Researcher: The target is a bacterial Fe/B12 periplasmic-binding domain-containing protein, and the binder is a 66-residue minibinder.

Target sequence: MPPEARPPTGRTGKARDAAAEDYRRKTEHEVSSLSRRLKEAGYPAPLGEPTNGVVLVVEQPVGPRVLDALSASLLAVGLPEAYVTYASTGLLKEELLATDPQLLVAVGPGAARELDELDHPFARRPFAEADEGVPFAWTRGAVGLRLPPLAPALDHNESKRRFWRCFLALKNLAP

Starting binder: MKEYKPFNDEEVAWFEKNRNEIYKERARLRRLRREAYFAGDKKELKRLEEKLEGIMDLIQGYLKRQ

Here is the predicted structure of the unmutated complex.
Amino acid sequence: MPPEARPPTGRTGKARDAAAEDYRRKTEHEVSSLSRRLKEAGYPAPLGEPTNGVVLVVEQPVGPRVLDALSASLLAVGLPEAYVTYASTGLLKEELLATDPQLLVAVGPGAARELDELDHPFARRPFAEADEGVPFAWTRGAVGLRLPPLAPALDHNESKRRFWRCFLALKNLAP
Amino acid sequence: MKEYKPFNDEEVAWFEKNRNEIYKERARLRRLRREAYFAGDKKELKRLEEKLEGIMDLIQGYLKRQ
Repeated sequence: MPPEARPPTGRTGKARDAAAEDYRRKTEHEVSSLSRRLKEAGYPAPLGEPTNGVVLVVEQPVGPRVLDALSASLLAVGLPEAYVTYASTGLLKEELLATDPQLLVAVGPGAARELDELDHPFARRPFAEADEGVPFAWTRGAVGLRLPPLAPALDHNESKRRFWRCFLALKNLAP
Repeated sequence: MKEYKPFNDEEVAWFEKNRNEIYKERARLRRLRREAYFAGDKKELKRLEEKLEGIMDLIQGYLKRQ
């Protein structure tokens, strides 16, 4: 038993709950402003709940059938509220600072590259150093995961199997 | 780069029993770290990063076992 690493017992749970609620409200306000800015720039609105703590970054906007499939896949691994957004919007760094994910998923090598190029203030290990499907400590406090590219998984059975195999890693990472 | 030792059976059982408290404490520390970052409070940022390192040791030890 690692007693030196035991979590503190929260005897002031009411005060912690109130602080968590204030933080959630601020996050929702910030993301609402960012969603409006994305819309004004011609991008689709992100999906999911910005306070969920799980963020997926896909390489490019995808059509509604692909979004439905992704949503169904997320539900299947216990992440129905995961926040889904896009690389290359110019707003990704602000989005990540606002959503403050505890699990950050790069869907495809372009998303991984974009995330590494953000110069995120807390990043300690780049996505480029991680293998697909293998969770790693992205920051002190957040796990990162790489997934294979989404588009080939829609077209080829072997790519689909590889994508799904990596995607199932999320079952063990759901908070 | 730190390597994480996989949890043994007792550590896994302990983690699963305390999962909610561990994740709640991580969330609290992460909120404080973000606040310290925007406030420019480098001393507090360092203190919080050290606490988060301990939490990450737990999470990664558990995940490497899975």

Where does the binder sit?

Modeller: Its two helices lie across target loops around D100, F122 and R140, strand residues A137 and V143, and a helix bearing Y23 and E30. The site mixes charges, exposed backbone and nonpolar patches. All structures and outcomes here are computed, and only experiments could confirm them.

Researcher: What does R33Q do in the first helix?

Modeller: It scores far below the starting design, our baseline. Binder R33 rests against target F122 and hydrogen-bonds to the backbone of target R140. With glutamine, the binder cannot be placed reliably, which suggests that arginine's reach or charge helps anchor it.

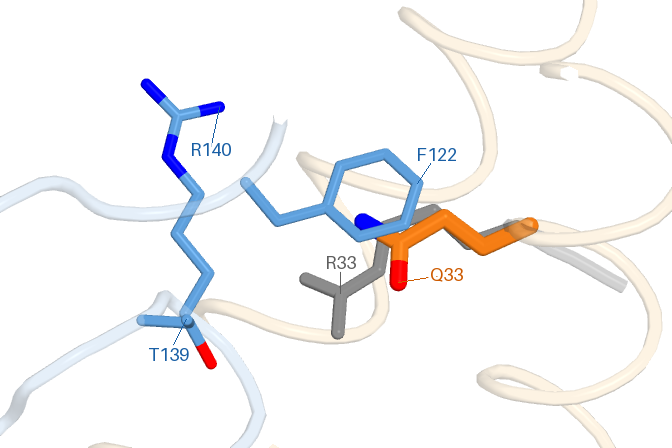
R33Q near target F122, T139 and R140, with the old side chain gray, the new one orange and target residues blue. Only one of the repeated predictions is pictured each time, with dashes for its possible hydrogen bonds; the discussion ignores those that don't recur across predictions.

Researcher: And E3K, in the opening loop?

Modeller: It is computed to be unfavorable. Neither side chain makes a lasting target contact, but binder Y4 leaves target A137, and binder R28 comes near the similarly charged target R11. The charge reversal may act indirectly.

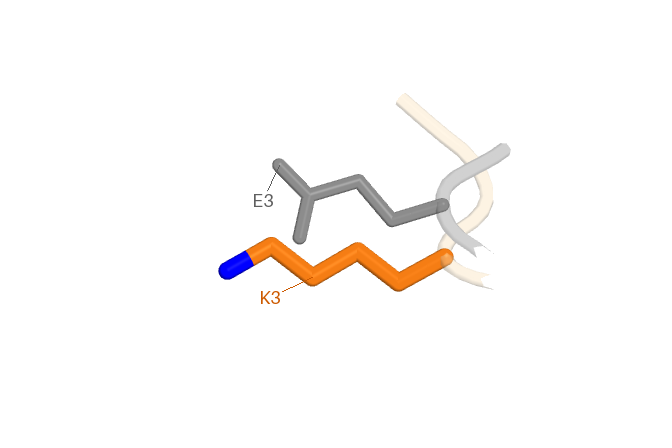
E3K, with no target residue close enough to draw.

Researcher: How does K24R fare in the first helix?

Modeller: It scores about level with the baseline, so lysine stays. Lysine grazes target R16, while arginine brings its positive charge close to that residue. Binder E53 also loses its salt bridge to target R124, with little apparent net cost.

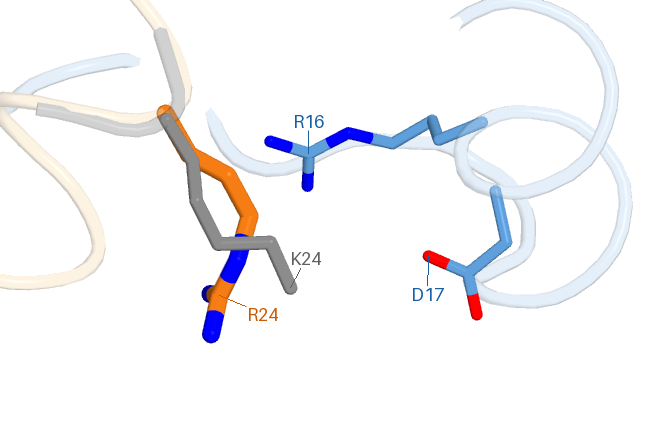
K24R beside target R16 and D17.

Researcher: What about R31H, further along that helix?

Modeller: This variant is expected to be a weaker binder. Arginine lies against target A20 and Y23, whereas histidine keeps only Y23, and binder Q60 loses contact with target A137. A shorter, mostly neutral side chain may cover this target helix less well.

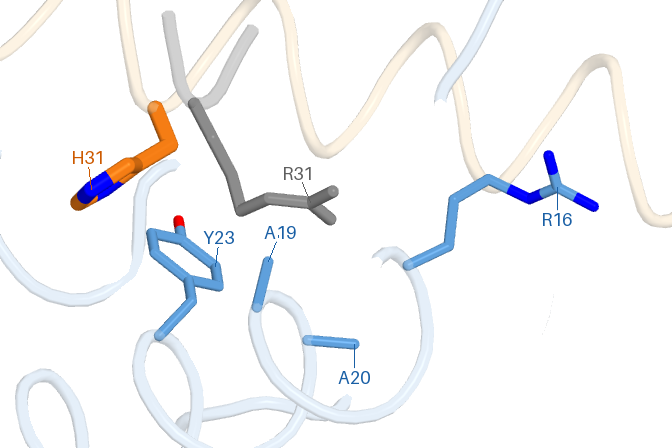
R31H with target R16, A19, A20 and Y23.

Researcher: What happens with P6E in the opening loop?

Modeller: It scores above the baseline and is carried forward. Neither residue steadily touches the target. Target R124 switches its salt bridge from binder E53 to E49, but that exchange does not clearly explain the gain.

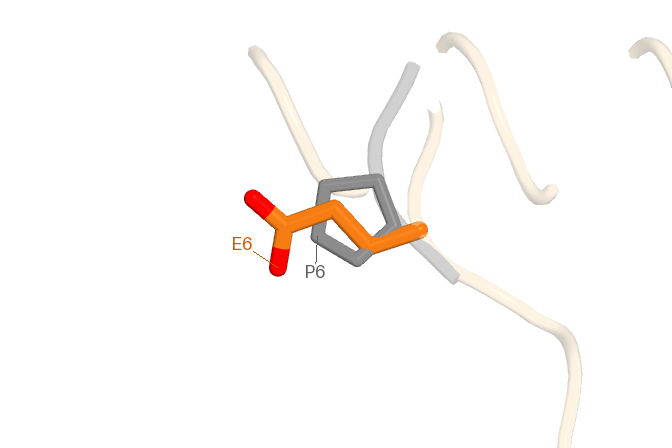
P6E, with no target residue within drawing range.

Researcher: And L45V, in the second helix?

Modeller: It is computed to be favorable and joins P6E in the baseline. Both side chains only brush target F122. Elsewhere, binder Y4 gains a hydrogen bond to target R124, whose salt bridge returns from binder E49 to E53. The benefit may come from those adjustments.

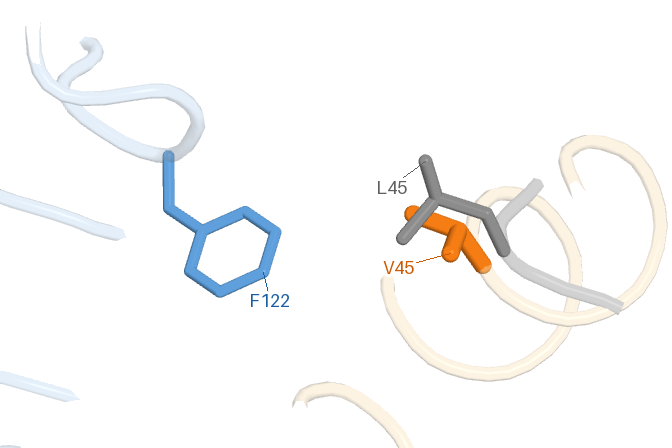
L45V next to target F122.

Researcher: What does V45I do at the same position?

Modeller: It is computed to be neutral, so valine stays. Isoleucine also just grazes target F122. Unlike leucine, both branch close to the backbone, a shape that might suit this position, though their direct contacts do not show why.

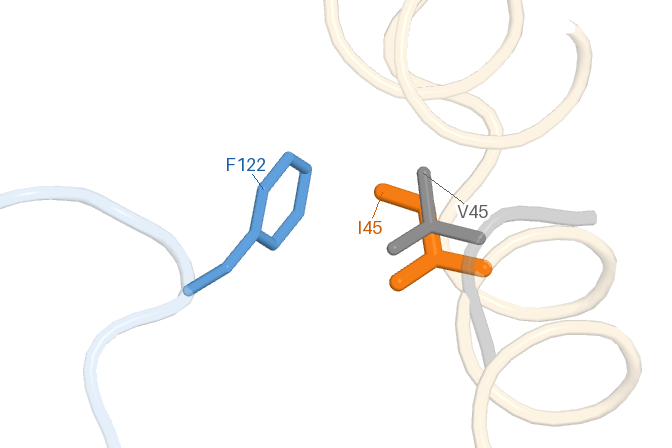
V45I next to target F122.

Researcher: How about E11D, early in the first helix?

Modeller: It scores far below the baseline. Glutamate has no stable target contact, and aspartate merely skims target M1. However, binder Y4 loses its contacts with target R124 and A137, binder E53 loses its bridge to R124, and binder R28 approaches the positive target R16. Aspartate generally suits helices poorly, so it may disturb how this end of the binder sits.

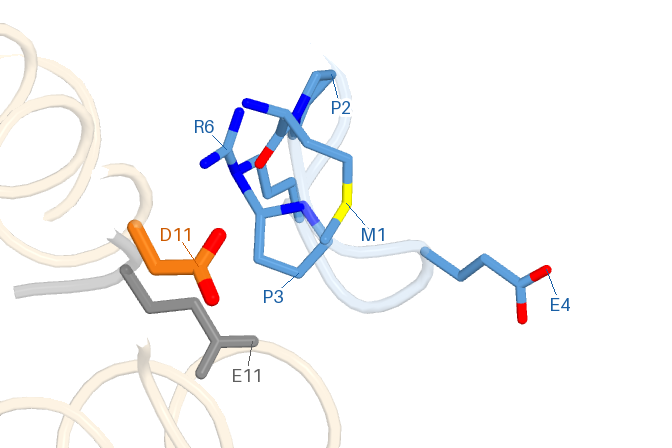
E11D near target M1, P2, P3, E4 and R6.

Researcher: What follows from L52E in the second helix?

Modeller: The variant is expected to be a much weaker binder. Leucine lies against target R140, while glutamate hydrogen-bonds to target Q102 in a shifted pose. Binder Y23 and R26 gain contacts, but R26 leaves target G141, and binder R30 loses its salt bridge to target D100 and its bond to the target P101 backbone. The new contacts apparently cannot compensate.

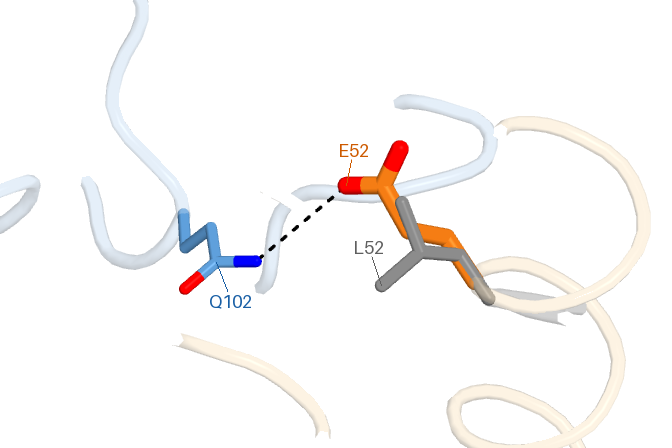
L52E near target Q102, with the old binder superimposed on the new pose.

Researcher: And E25F, in the first helix?

Modeller: It is computed to be strongly unfavorable. Glutamate touches target P8, but phenylalanine finds no steady partner. Although binder R26 and R34 add contacts, hydrogen bonds disappear from binder Y4 to target R124 and from binder R30 to target P101, and binder L63 leaves target V143. The bulky ring seems to unsettle the wider interface.

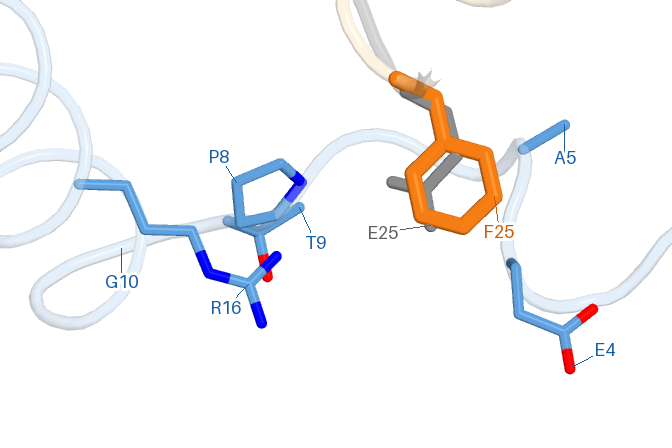
E25F among target E4, A5, P8, T9, G10 and R16.

Researcher: What about L63M, near the end of the second helix?

Modeller: That scores far below the baseline. Both residues contact target V143 and L173, so the contacts leave the drop unexplained. Branched leucine may fit this nonpolar patch better than flexible methionine.

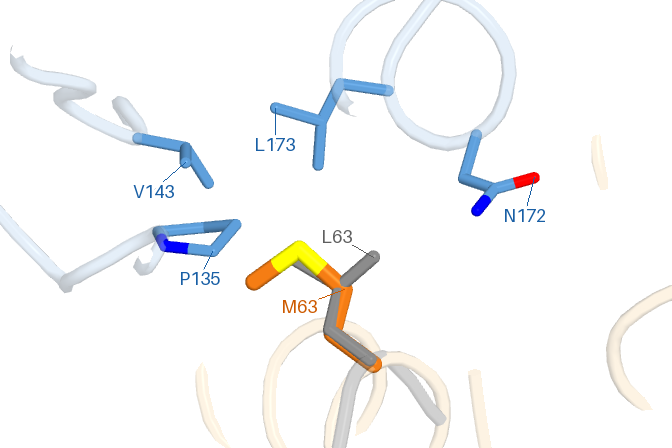
L63M with target P135, V143, N172 and L173.

Researcher: How does Q60M fare, a turn earlier?

Modeller: It is expected to give a stronger binder and enters the baseline. Methionine lies against target F136 and A137, just as glutamine does. Replacing a polar amide with a nonpolar side chain plausibly suits this hydrophobic stretch of strand.

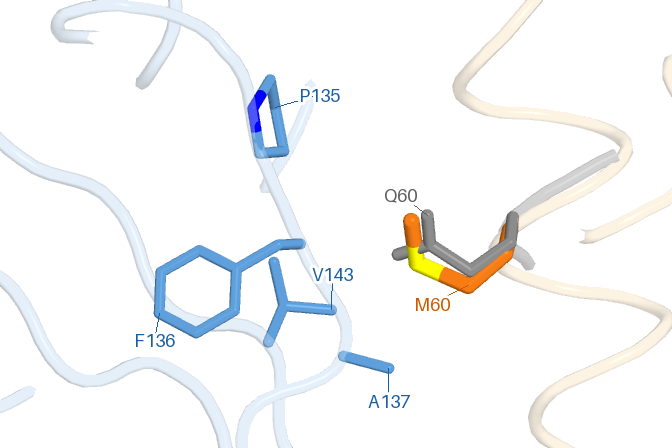
Q60M against target P135, F136, A137 and V143.

Researcher: Back in the first helix, what does E11S do?

Modeller: It scores about the same as the baseline and is not adopted. Glutamate now brushes target M1 and P2, and serine only M1. Negative charge therefore seems dispensable here, and the earlier penalty looks particular to aspartate, since serine is short too.

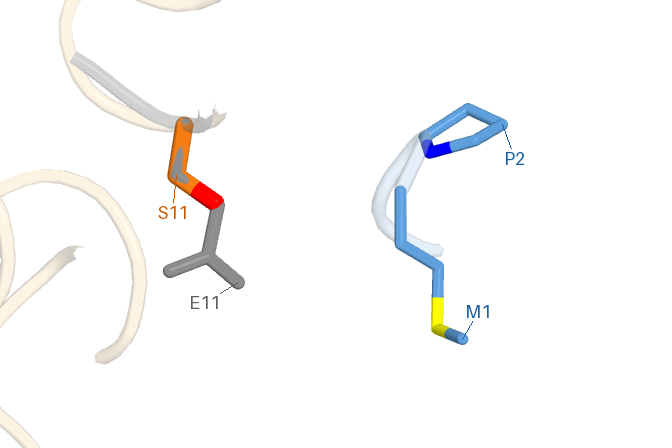
E11S near target M1 and P2.

Researcher: And Y4W, in the opening loop?

Modeller: It is computed to be unfavorable. Tryptophan keeps the contact with target A137 but loses tyrosine's hydrogen bond to target R124, suggesting that an aromatic ring alone is insufficient. Binder R31 and R34 also come near the positive target residues R11 and K26, respectively, which may add repulsion.

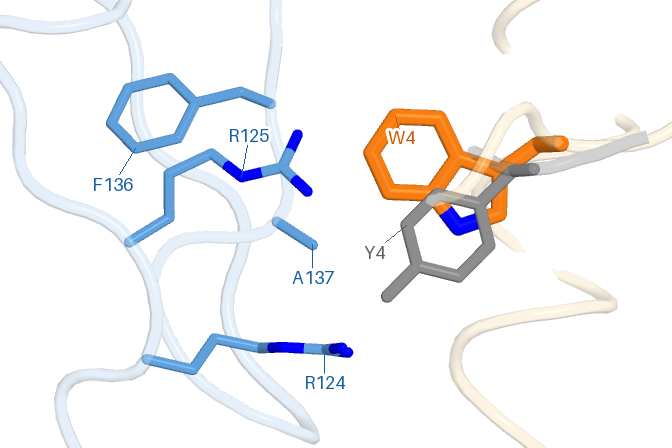
Y4W with target R124, R125, F136 and A137.

Researcher: What happens with M60E in the second helix?

Modeller: A much weaker binder is expected. Glutamate still touches target A137 and adds a hydrogen bond to its backbone, but gives up target F136. Binder Y4 also loses target R124 and A137. Together with the glutamine result, this suggests that nonpolar coverage matters more here than an extra hydrogen bond.

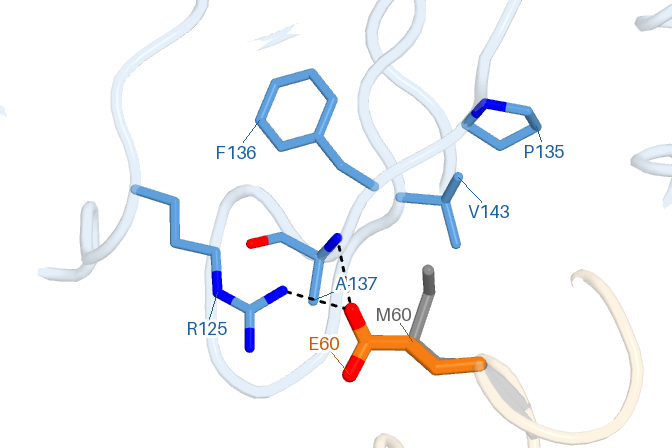
M60E among target R125, P135, F136, A137 and V143.

Researcher: How about W14F in the first helix?

Modeller: The prediction is essentially unchanged, and tryptophan stays. It rests on target P2, whereas the smaller phenylalanine has no persistent contact. That interaction with the target's tail appears to contribute little.

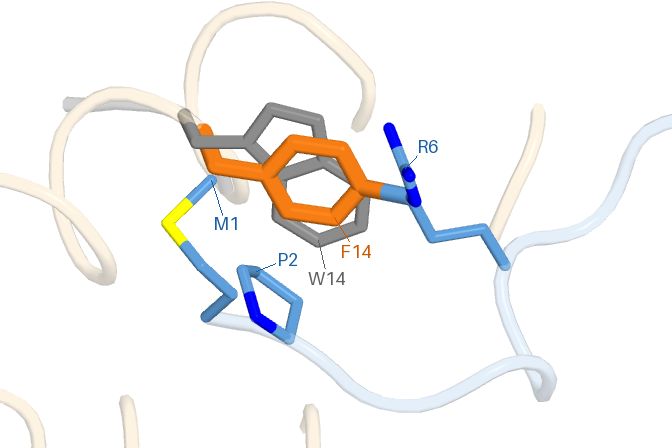
W14F near target M1, P2 and R6.

Researcher: What does G54W do in the second helix?

Modeller: It scores level with the baseline, so glycine remains. Glycine hardly reaches target A5, while tryptophan lies against both A5 and P7. Here, covering more of the target's tail brings no predicted benefit.

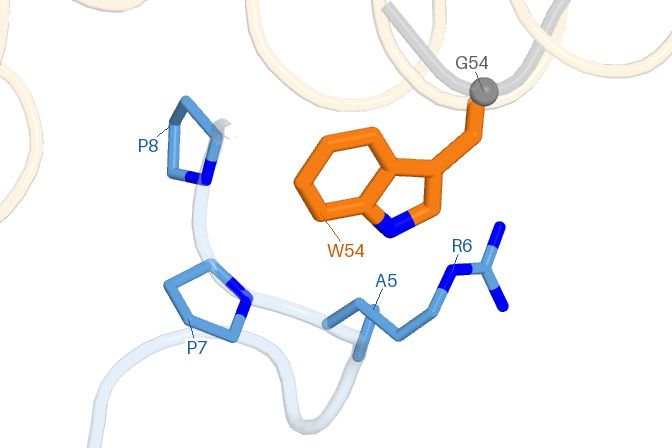
G54W beside target A5, R6, P7 and P8.

Researcher: And R31V, in the first helix?

Modeller: This variant scores below the baseline. Valine keeps arginine's contact with target Y23, but binder R34 loses its packing against target D100. Since histidine and valine both touch that tyrosine and both fall short, arginine's length or charge probably matters.

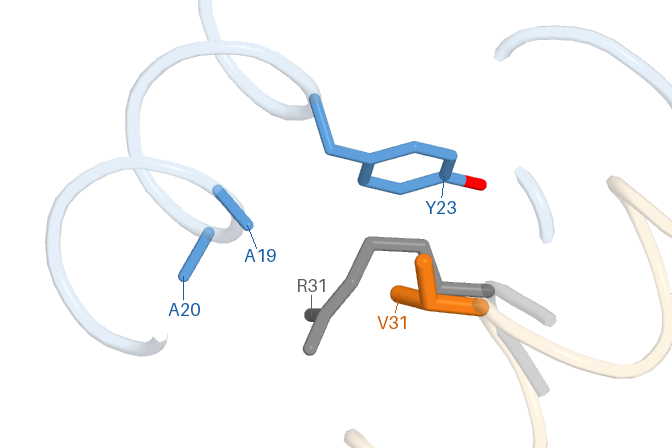
R31V with target A19, A20 and Y23.

Researcher: Which design comes out best overall?

Modeller: The one carrying P6E+L45V+Q60M. It scores far above the starting design, and its interface is predicted with confidence.

Final binder: MKEYKEFNDEEVAWFEKNRNEIYKERARLRRLRREAYFAGDKKEVKRLEEKLEGIMDLIMGYLKRQ

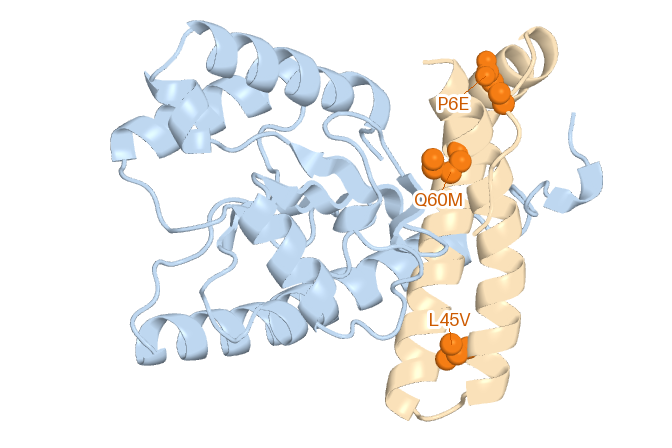
The final complex, with the target pale blue, the binder pale orange and the side chains of P6E+L45V+Q60M as orange spheres.

Researcher: So what does this target want from a binder?

Modeller: The predictions favor a first helix whose arginines reach the target's backbone, acids and aromatic rings. Binder R33 meets target F122 and the R140 backbone, and binder R31 lies on target Y23. Binder R30 and R34 form salt bridges with target D100 and E30, respectively, although no substitution tests them directly.

On the second helix, they favor nonpolar side chains of particular shapes: L52 against target R140, M60 against target F136 and A137, and L63 against target V143 and L173. Alongside these, binder E49 and E53 pair with target R140, and E53 also with target R124. Tyrosine is preferred at binder position 4, where it both packs and hydrogen-bonds. Glutamate at 6 and valine or isoleucine at 45 appear to help indirectly.

The predictions argue against glutamate at binder positions 52 and 60, methionine at 63, and the shorter replacements tried at 31 and 33. They also disfavor E3K, E11D and E25F, so a residue with little target contact is not automatically free to change. Aromatic contact with the target's tail from positions 14 and 54 seems optional, while the arginine anchors and the nonpolar fit along the target's strands are the features to preserve.